Fitting a minibinder to a MazG-like helix

The surface this binder covers is one face of a helix, together with the loop at either end. Acidic and small polar side chains fill its middle, with hydrophobic ones to each side. It belongs to an NTP pyrophosphohydrolase MazG-like domain-containing protein from Bacillota.

Target sequence: MNLSEIQDIVNKFTKDKNMNSNVNVRMIDLTSEVGELSKEVLKGTNYGSKQFEKTEEWNSEIGDVLFSLICIANETDTNLEDCLNFVLDKYEKRFVSKGDFGSGR

The starting minibinder has 90 residues and faces the target with its second and third helices: SEEIEELLKDLEEINEALEKANPEDNEALQLLKAYVSNAIVIVKEAKKVLKNDKDPYSQFKAHKIVGKYYEFIKEEKPKILKLIKEKKEQ

Predicted structure:
């Protein structure tokens, strides 16, 4: 299952359940879910007293972040696969440019 | 509501304690500072949503956001303040 198919699944889910929103509420939601994930890092390290171990809620919080981001993408007609490919190409070009001192080709 | 104001008061108290501790060399306290600072902004924005956006899903989402913060902070505030005090003394 590719990222575009995943976007379609989430889009259908939210449409079927009347989970439509506006961009402002969606961004508030995403930002809160990232906060919840950072909380799971705090719990998983017991506020820095131990090495990180995934909490019982870790998978749920990762899923919540992903779901929230996909909702934003769907509501703004943004293709996540295209966005990721663009960024990966950008990072690859920076690496090649930095490492290519004399090829000139 | 009184729950939202209680939560904001608790968050601001923790935030002030973190600012006084100035936890530059403590990664866990830096992450806690980021979490608390973000929570204050988000709870304030959720409060605006509850007041101004009558859409049922927006209402549900804003209440859920506040509730998660409230539940966590109510449970963890004493431990958090103790950890900040202990790290300040190092």
């Amino acid at each position: 299952m590719n990222l575009s198919e995943i976007q379609d699944i989430v889009n259908k889910f939210t449409k079927d359940k009347n989970m439509n929103s506006n961009v402002n509420v969606r961004m508030i939601d995403l930002t809160s879910e990232v906060g919840e994930l950072s909380k799971e890092v705090l719990k998983g390290t017991n506020y820095g007293s131990k090495q990180f171990e995934k909490t019982e809620e870790w998978n749920s919080e990762i899923g919540d972040v992903l779901f929230s981001l996909i909702c934003i993408a769907n509501e703004t007609d943004t293709n996540l696969e295209d966005c990721l490919n663009f960024v990966l190409d950008k990072y690859e070009k920076r690496f090649v440019s930095k490492g290519d001192f004399g090829s000139g080709r | 509501s009184e729950e939202i104001e209680e939560l904001l008061k608790d968050l601001e108290e923790i935030n002030e304690a973190l600012e006084k501790a100035n936890p530059e060399d403590n990664e866990a306290l830096q992450l806690l500072k980021a979490y608390v600072s973000n929570a204050i902004v988000i709870v304030k924005e959720a409060k605006k949503v509850l007041k101004n956006d009558k859409d049922p899903y927006s209402q549900f989402k804003a209440h859920k956001i506040v509730g998660k913060y409230y539940e966590f902070i109510k449970e963890e505030k004493p431990k958090i303040l103790k950890l900040i005090k202990e790290k300040k003394e190092q």

Every structure and binding effect here is computed, and none is measured. Each trial makes replacements in the parent, the best design so far, and they carry forward only if the variant becomes the new parent.

Problem: What does N38→K/D53→Q/K79→S do to the starting binder?

Solution: Predicted affinity is much lower. Binder N38 hydrogen-bonds to the backbone of target T31, while binder K79 hydrogen-bonds to target N46 and lies against Y47. Neither new side chain finds a lasting partner. Binder Q53 keeps the bond to target N22, so the other replacements are the likelier causes.

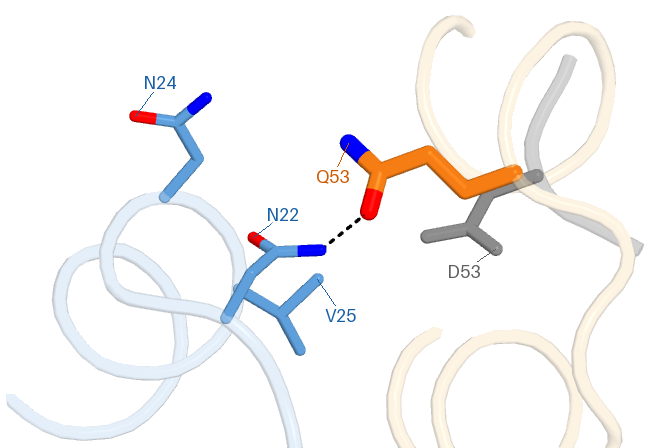
D53→Q near target N22, N24 and V25, with the old side chain gray, the new one orange and target residues blue. Only one of the repeated predictions is pictured each time, with dashes for its possible hydrogen bonds; only those that persist from model to model count as bonds in the text.

Problem: How does K61→H/F72→Y/L83→F fare?

Solution: The variant is predicted to bind far more weakly and has no reliable placement. In the parent, binder K61 forms a salt bridge with target D29, and binder F72 and L83 rest on target K39 and Y47. A mostly neutral histidine would weaken that bridge, but any of the three could be responsible.

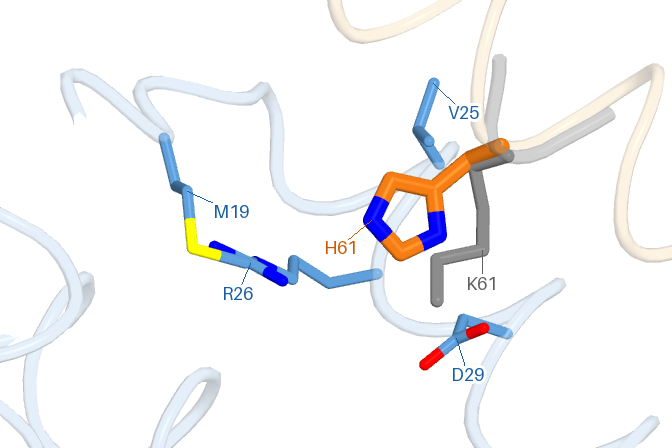
K61→H with target M19, V25, R26 and D29.

Problem: What comes of L32→F/Y57→G/K61→H?

Solution: Predicted affinity again falls steeply, and the binding position is uncertain. Binder L32 originally touches target L42, and binder Y57 covers target M19 and S21 while hydrogen-bonding to R26. Glycine offers none of those side-chain contacts and tends to loosen helices, though its effect cannot be separated from the others.

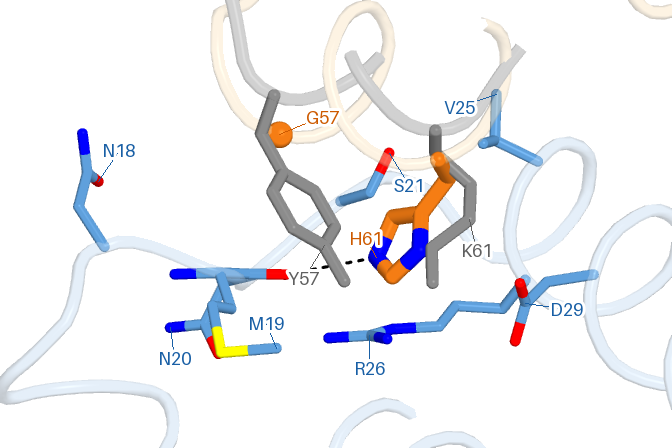
K61→H and Y57→G near target M19, S21, R26 and D29.

Problem: What happens with D55→N/K61→I/K68→R?

Solution: The design is predicted to bind more tightly and becomes the parent. Binder I61 trades the salt bridge for packing on target V25 and D29, and binder K64 now pairs with D29 instead. Binder R68 keeps the lysine's contact with target E36 and adds a salt bridge to E33, so the acidic middle remains well matched with positive charge.

Binder N55, like the aspartate before it, only grazes target N20. Nearby, binder S58 engages target S21 and V25, while binder Y57 lets go of S21 and R26. The gain belongs to the replacements as a set.

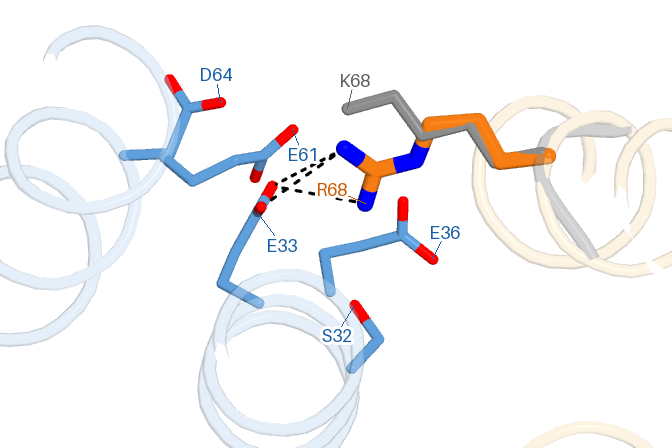
K68→R near target S32, E33 and E36.

Problem: Where does N38→T/S58→H/Y69→E lead?

Solution: Predicted affinity is higher, and this is the new parent. Binder H58 preserves the serine's hydrogen bond to target S21 and its contact with V25, and adds packing on S21. Binder Y69 only skims the target, whereas E69 forms a salt bridge with target K39, despite sitting near the like charge of E36. Binder R68 gains bonds to target S32 and E36.

These additions seem to outweigh several losses, including the hydrogen bonds from binder positions 38 and 53 and the packing of binder V49 and I61 on target V25. The position 38 bond to target T31 is apparently dispensable here.

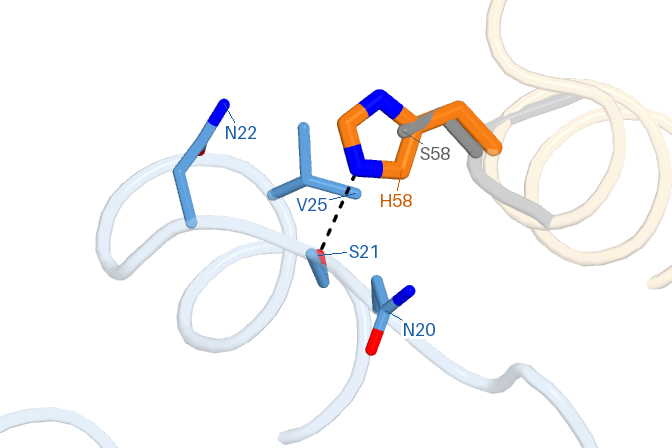
S58→H beside target N20, S21, N22 and V25.

Problem: What is the effect of L32→V/E69→V/I80→T?

Solution: Binding is predicted to be much weaker. Binder V32 still reaches target L42 and also meets Y47, but binder V69 cannot pair with target K39, and the smaller T80 scarcely reaches Y47. The bonds from binder R68 to target E36 and binder K79 to target N46 also disappear. Lost charge pairing and thinner packing may both contribute.

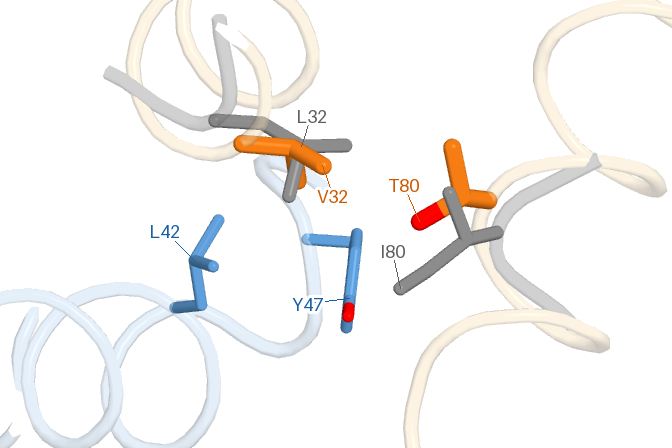
L32→V and I80→T with target L42 and Y47.

Problem: How does the parent respond to V49→L/K87→Y?

Solution: This variant is predicted to bind more tightly and takes over as parent. Binder V49 has no consistent contact, but the longer leucine reaches target V25, pairing two hydrophobic side chains. Binder position 87 makes no lasting target contact before or after, which points to L49 as the likelier contributor without proving it.

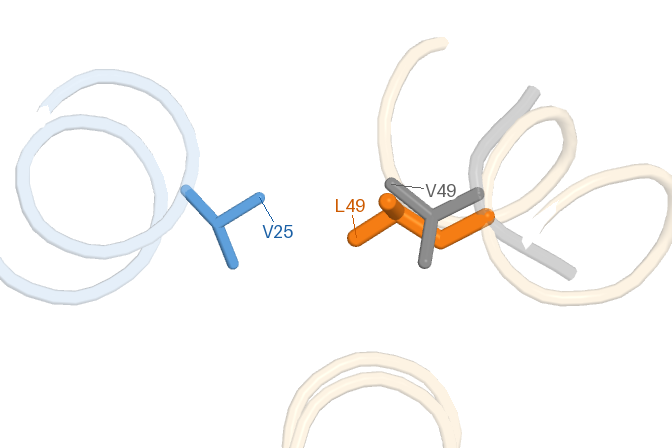
V49→L beside target V25.

Problem: What follows from L32→Y/Y57→L/I80→A?

Solution: Predicted affinity drops sharply. Binder Y32 keeps target L42 and adds Y47, but alanine at binder position 80 is too short to reach Y47 as isoleucine does. Binder L57 holds target M19 while losing S21. Binder N55 and K79 also lose their hydrogen bonds to target N20 and N46, suggesting a looser hold on both loops.

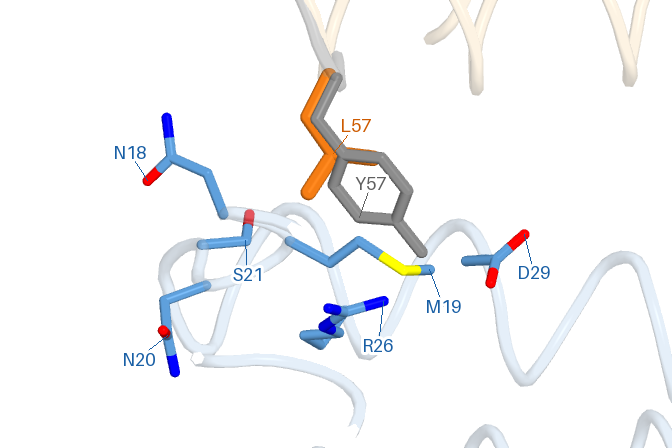
Y57→L near target M19, N20, S21 and R26.

Problem: How does L32→A/E76→L compare with the parent?

Solution: It is predicted to bind more weakly. Binder A32 only brushes target L42, where leucine packs well. Binder L76 lies against target Y47 but cannot make the glutamate's hydrogen bond, and binder K79 loses its bond to target N46. The new hydrophobic contact seems insufficient compensation.

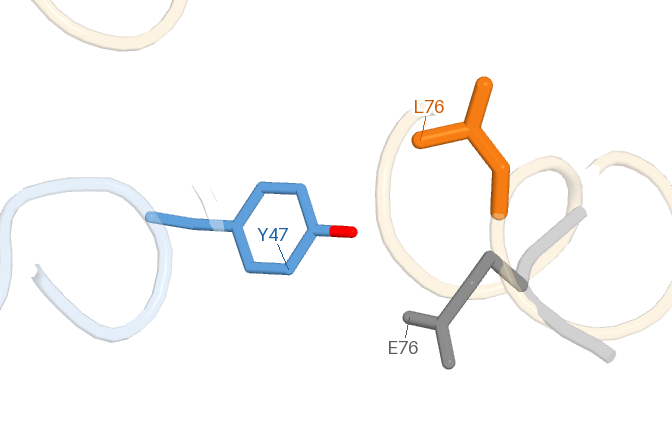
E76→L beside target Y47.

Problem: What does K64→R/E69→F/E76→P bring?

Solution: Predicted affinity is far lower. Binder R64 preserves the salt bridges to target D29 and E33, and binder R68 gains one to target D64. However, binder F69 gives up the charge pair with target K39, and P76 loses the hydrogen bond to target Y47. Proline may also distort the third helix, consistent with binder I80 leaving Y47.

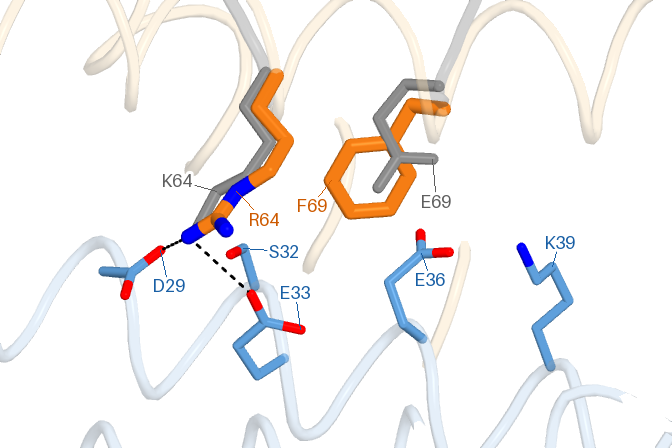
K64→R and E69→F facing target D29, S32, E33, E36 and K39.

Problem: What results from Y57→R/F72→Y?

Solution: The design is predicted to bind much more weakly. Binder R57 abandons the tyrosine's packing on target M19 and S21 and brings positive charge close to target R26, a plausible source of repulsion. Neighboring binder N55 and H58 lose contacts too. Binder Y72 keeps target K39 and adds packing on K43 and a hydrogen bond to Y47, though binder I80 comes away from Y47.

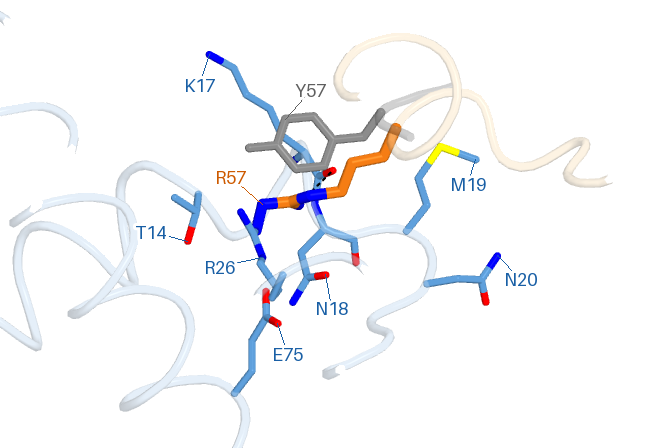
Y57→R near target N18, M19, N20 and R26.

Problem: How does E45→P/I80→Q turn out?

Solution: There is a large fall in predicted affinity, which the contacts do not explain. Binder P45 still touches target I28, and binder Q80 keeps its packing on target Y47 while adding a hydrogen bond. Proline might strain the second helix, as it lacks the backbone hydrogen that helices rely on.

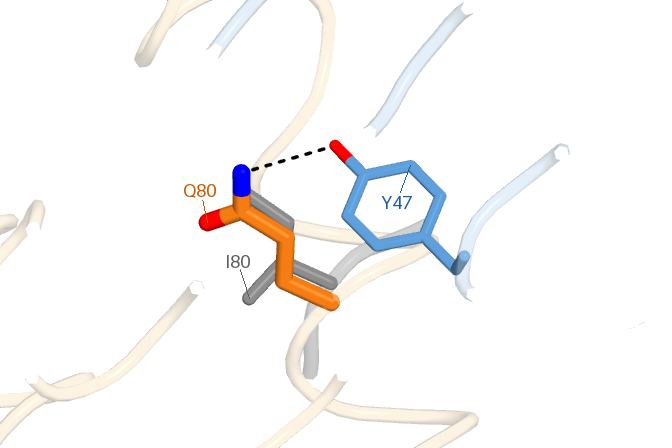
I80→Q beside target Y47.

Problem: What is the outcome of A28→T/I42→V/E86→D?

Solution: Predicted affinity is about the same, so the parent stays. Binder T28 keeps the alanine's contact with target Y47 and adds packing and a backbone hydrogen bond at G48. The shorter binder V42 retains target T31 and S32 but loses I28, and binder L32 replaces I80 against target Y47. Binder position 86 remains unengaged. Gains and losses may simply cancel.

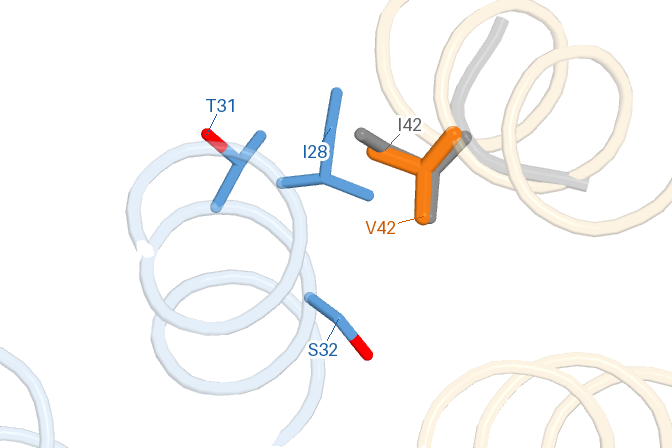
I42→V with target I28, T31 and S32.

Problem: What happens with L31→V/L49→R?

Solution: The variant is predicted to bind more weakly. Binder L31 spans target V41 and L42, whereas valine reaches only L42. Binder R49 exchanges the leucine's packing on target V25 for glancing contact with V25 and I28. Both replacements reduce hydrophobic contact, which probably accounts for the decline.

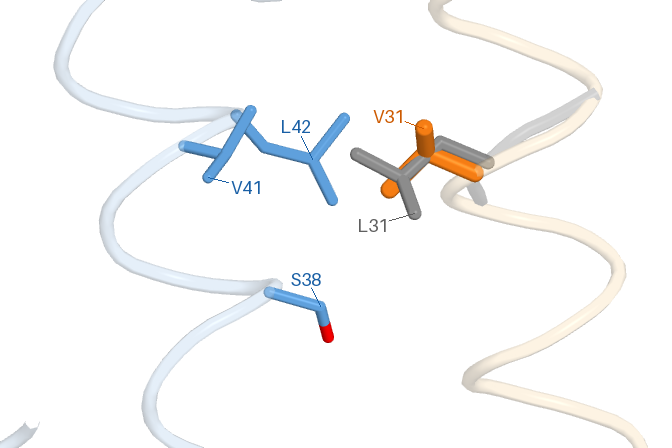
L31→V beside target S38, V41 and L42.

Problem: How does A28→T/E45→A/K64→R fare?

Solution: Predicted affinity is essentially unchanged, and the parent remains. Binder T28 again extends to target G48, binder A45 still touches target I28, and binder R64 keeps the bridges to target D29 and E33. Binder L32 slips off target L42 with no evident net cost. Position 45 apparently does not need its charge, and either basic residue seems to serve at 64.

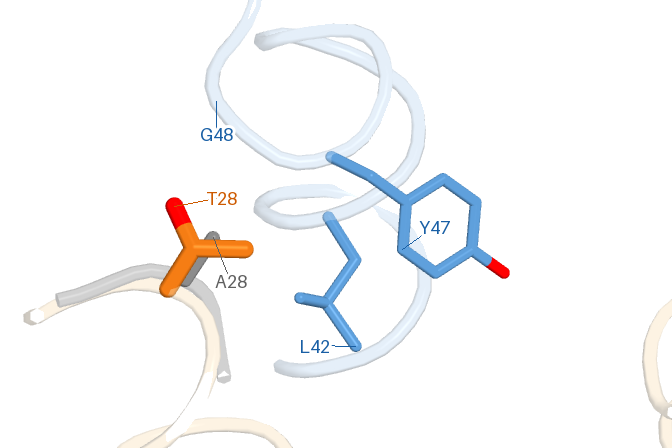
A28→T near target L42, Y47 and G48.

Problem: What comes of Y35→R/N55→F/I65→N?

Solution: Binding is predicted to be far weaker, with no dependable model of the complex. In the parent, binder Y35 lies over target G35 and K39, binder N55 bonds to the backbone of target N20, and binder I65 rests on target S32. Glycine leaves room for a flat ring, while arginine could be repelled by K39. Phenylalanine cannot make the N55 side-chain bond, so there are several possible causes.

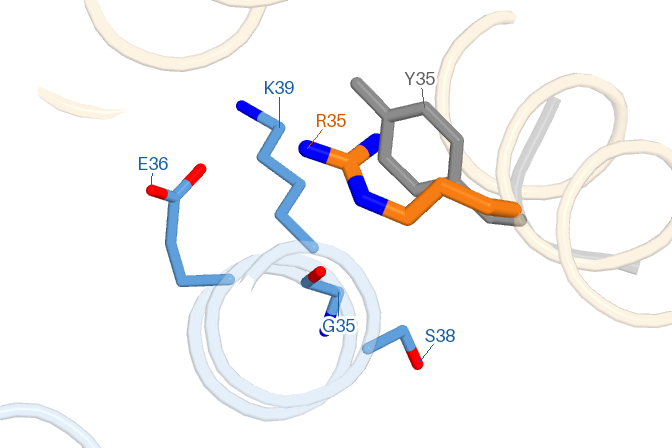
Y35→R, laid onto the parent's pose, with target G35, E36, S38 and K39.

Problem: What does L31→M/F72→I do?

Solution: Predicted affinity is much lower. Binder M31 keeps target V41 and L42 and adds S38, while binder I72 still touches target K39. Binder I80 leaves target Y47, but that also happens in a trial with no change in predicted affinity, so the contacts offer little explanation. Side-chain shape may matter here.

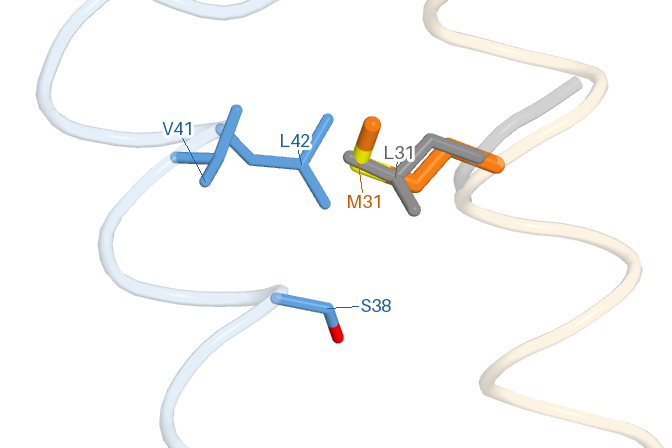
L31→M with target S38, V41 and L42.

The best design overall carries V49→L/K87→Y on top of D55→N/K61→I/K68→R and N38→T/S58→H/Y69→E. It is predicted to bind far more tightly than the start, with a confidently modelled interface.

Final sequence: SEEIEELLKDLEEINEALEKANPEDNEALQLLKAYVSTAIVIVKEAKKLLKNDKNPYHQFIAHKIVGREYEFIKEEKPKILKLIKEYKEQ

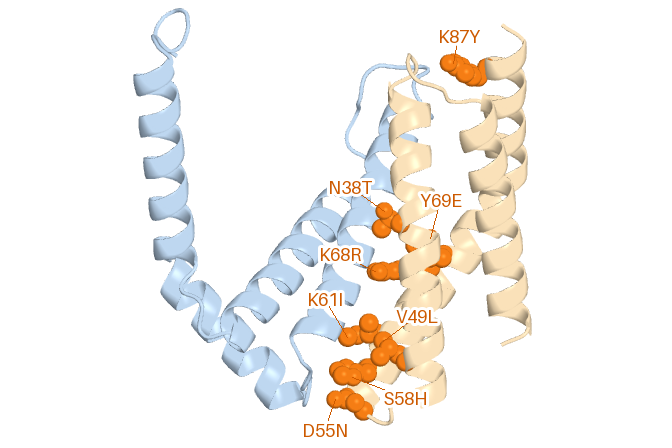
The final complex, with the target pale blue, the binder pale orange and side chains that differ from the start as orange spheres.

What does this target want? The predictions favor a charged middle flanked by close packing, although no replacement is tested alone. Basic residues at binder positions 64 and 68 meet target D29, E33 and E36, and a glutamate at 69 meets target K39. Binder Y35 and F72 also lie on K39, while isoleucines at 42, 61 and 65 cover the stretch from target I28 to S32.

At one end, the favored binder has leucine at 49 against target V25, and N55, Y57 and H58 along the loop from target M19 to S21. At the other, it has leucines at 31 and 32 over target V41 and L42. Target Y47 is surrounded by a small residue at binder position 28, packing from I80 and L83, and polar E76 and K79, the latter also bonding to target N46.

The predictions disfavor variants that put proline in the contacting helices, shorten the leucines at binder positions 31 and 32 or the isoleucine at 80, remove the acid at 69 or 76, or bring positive charge near target R26. They also favor keeping the aromatic residues at binder positions 35, 57 and 72 as they are.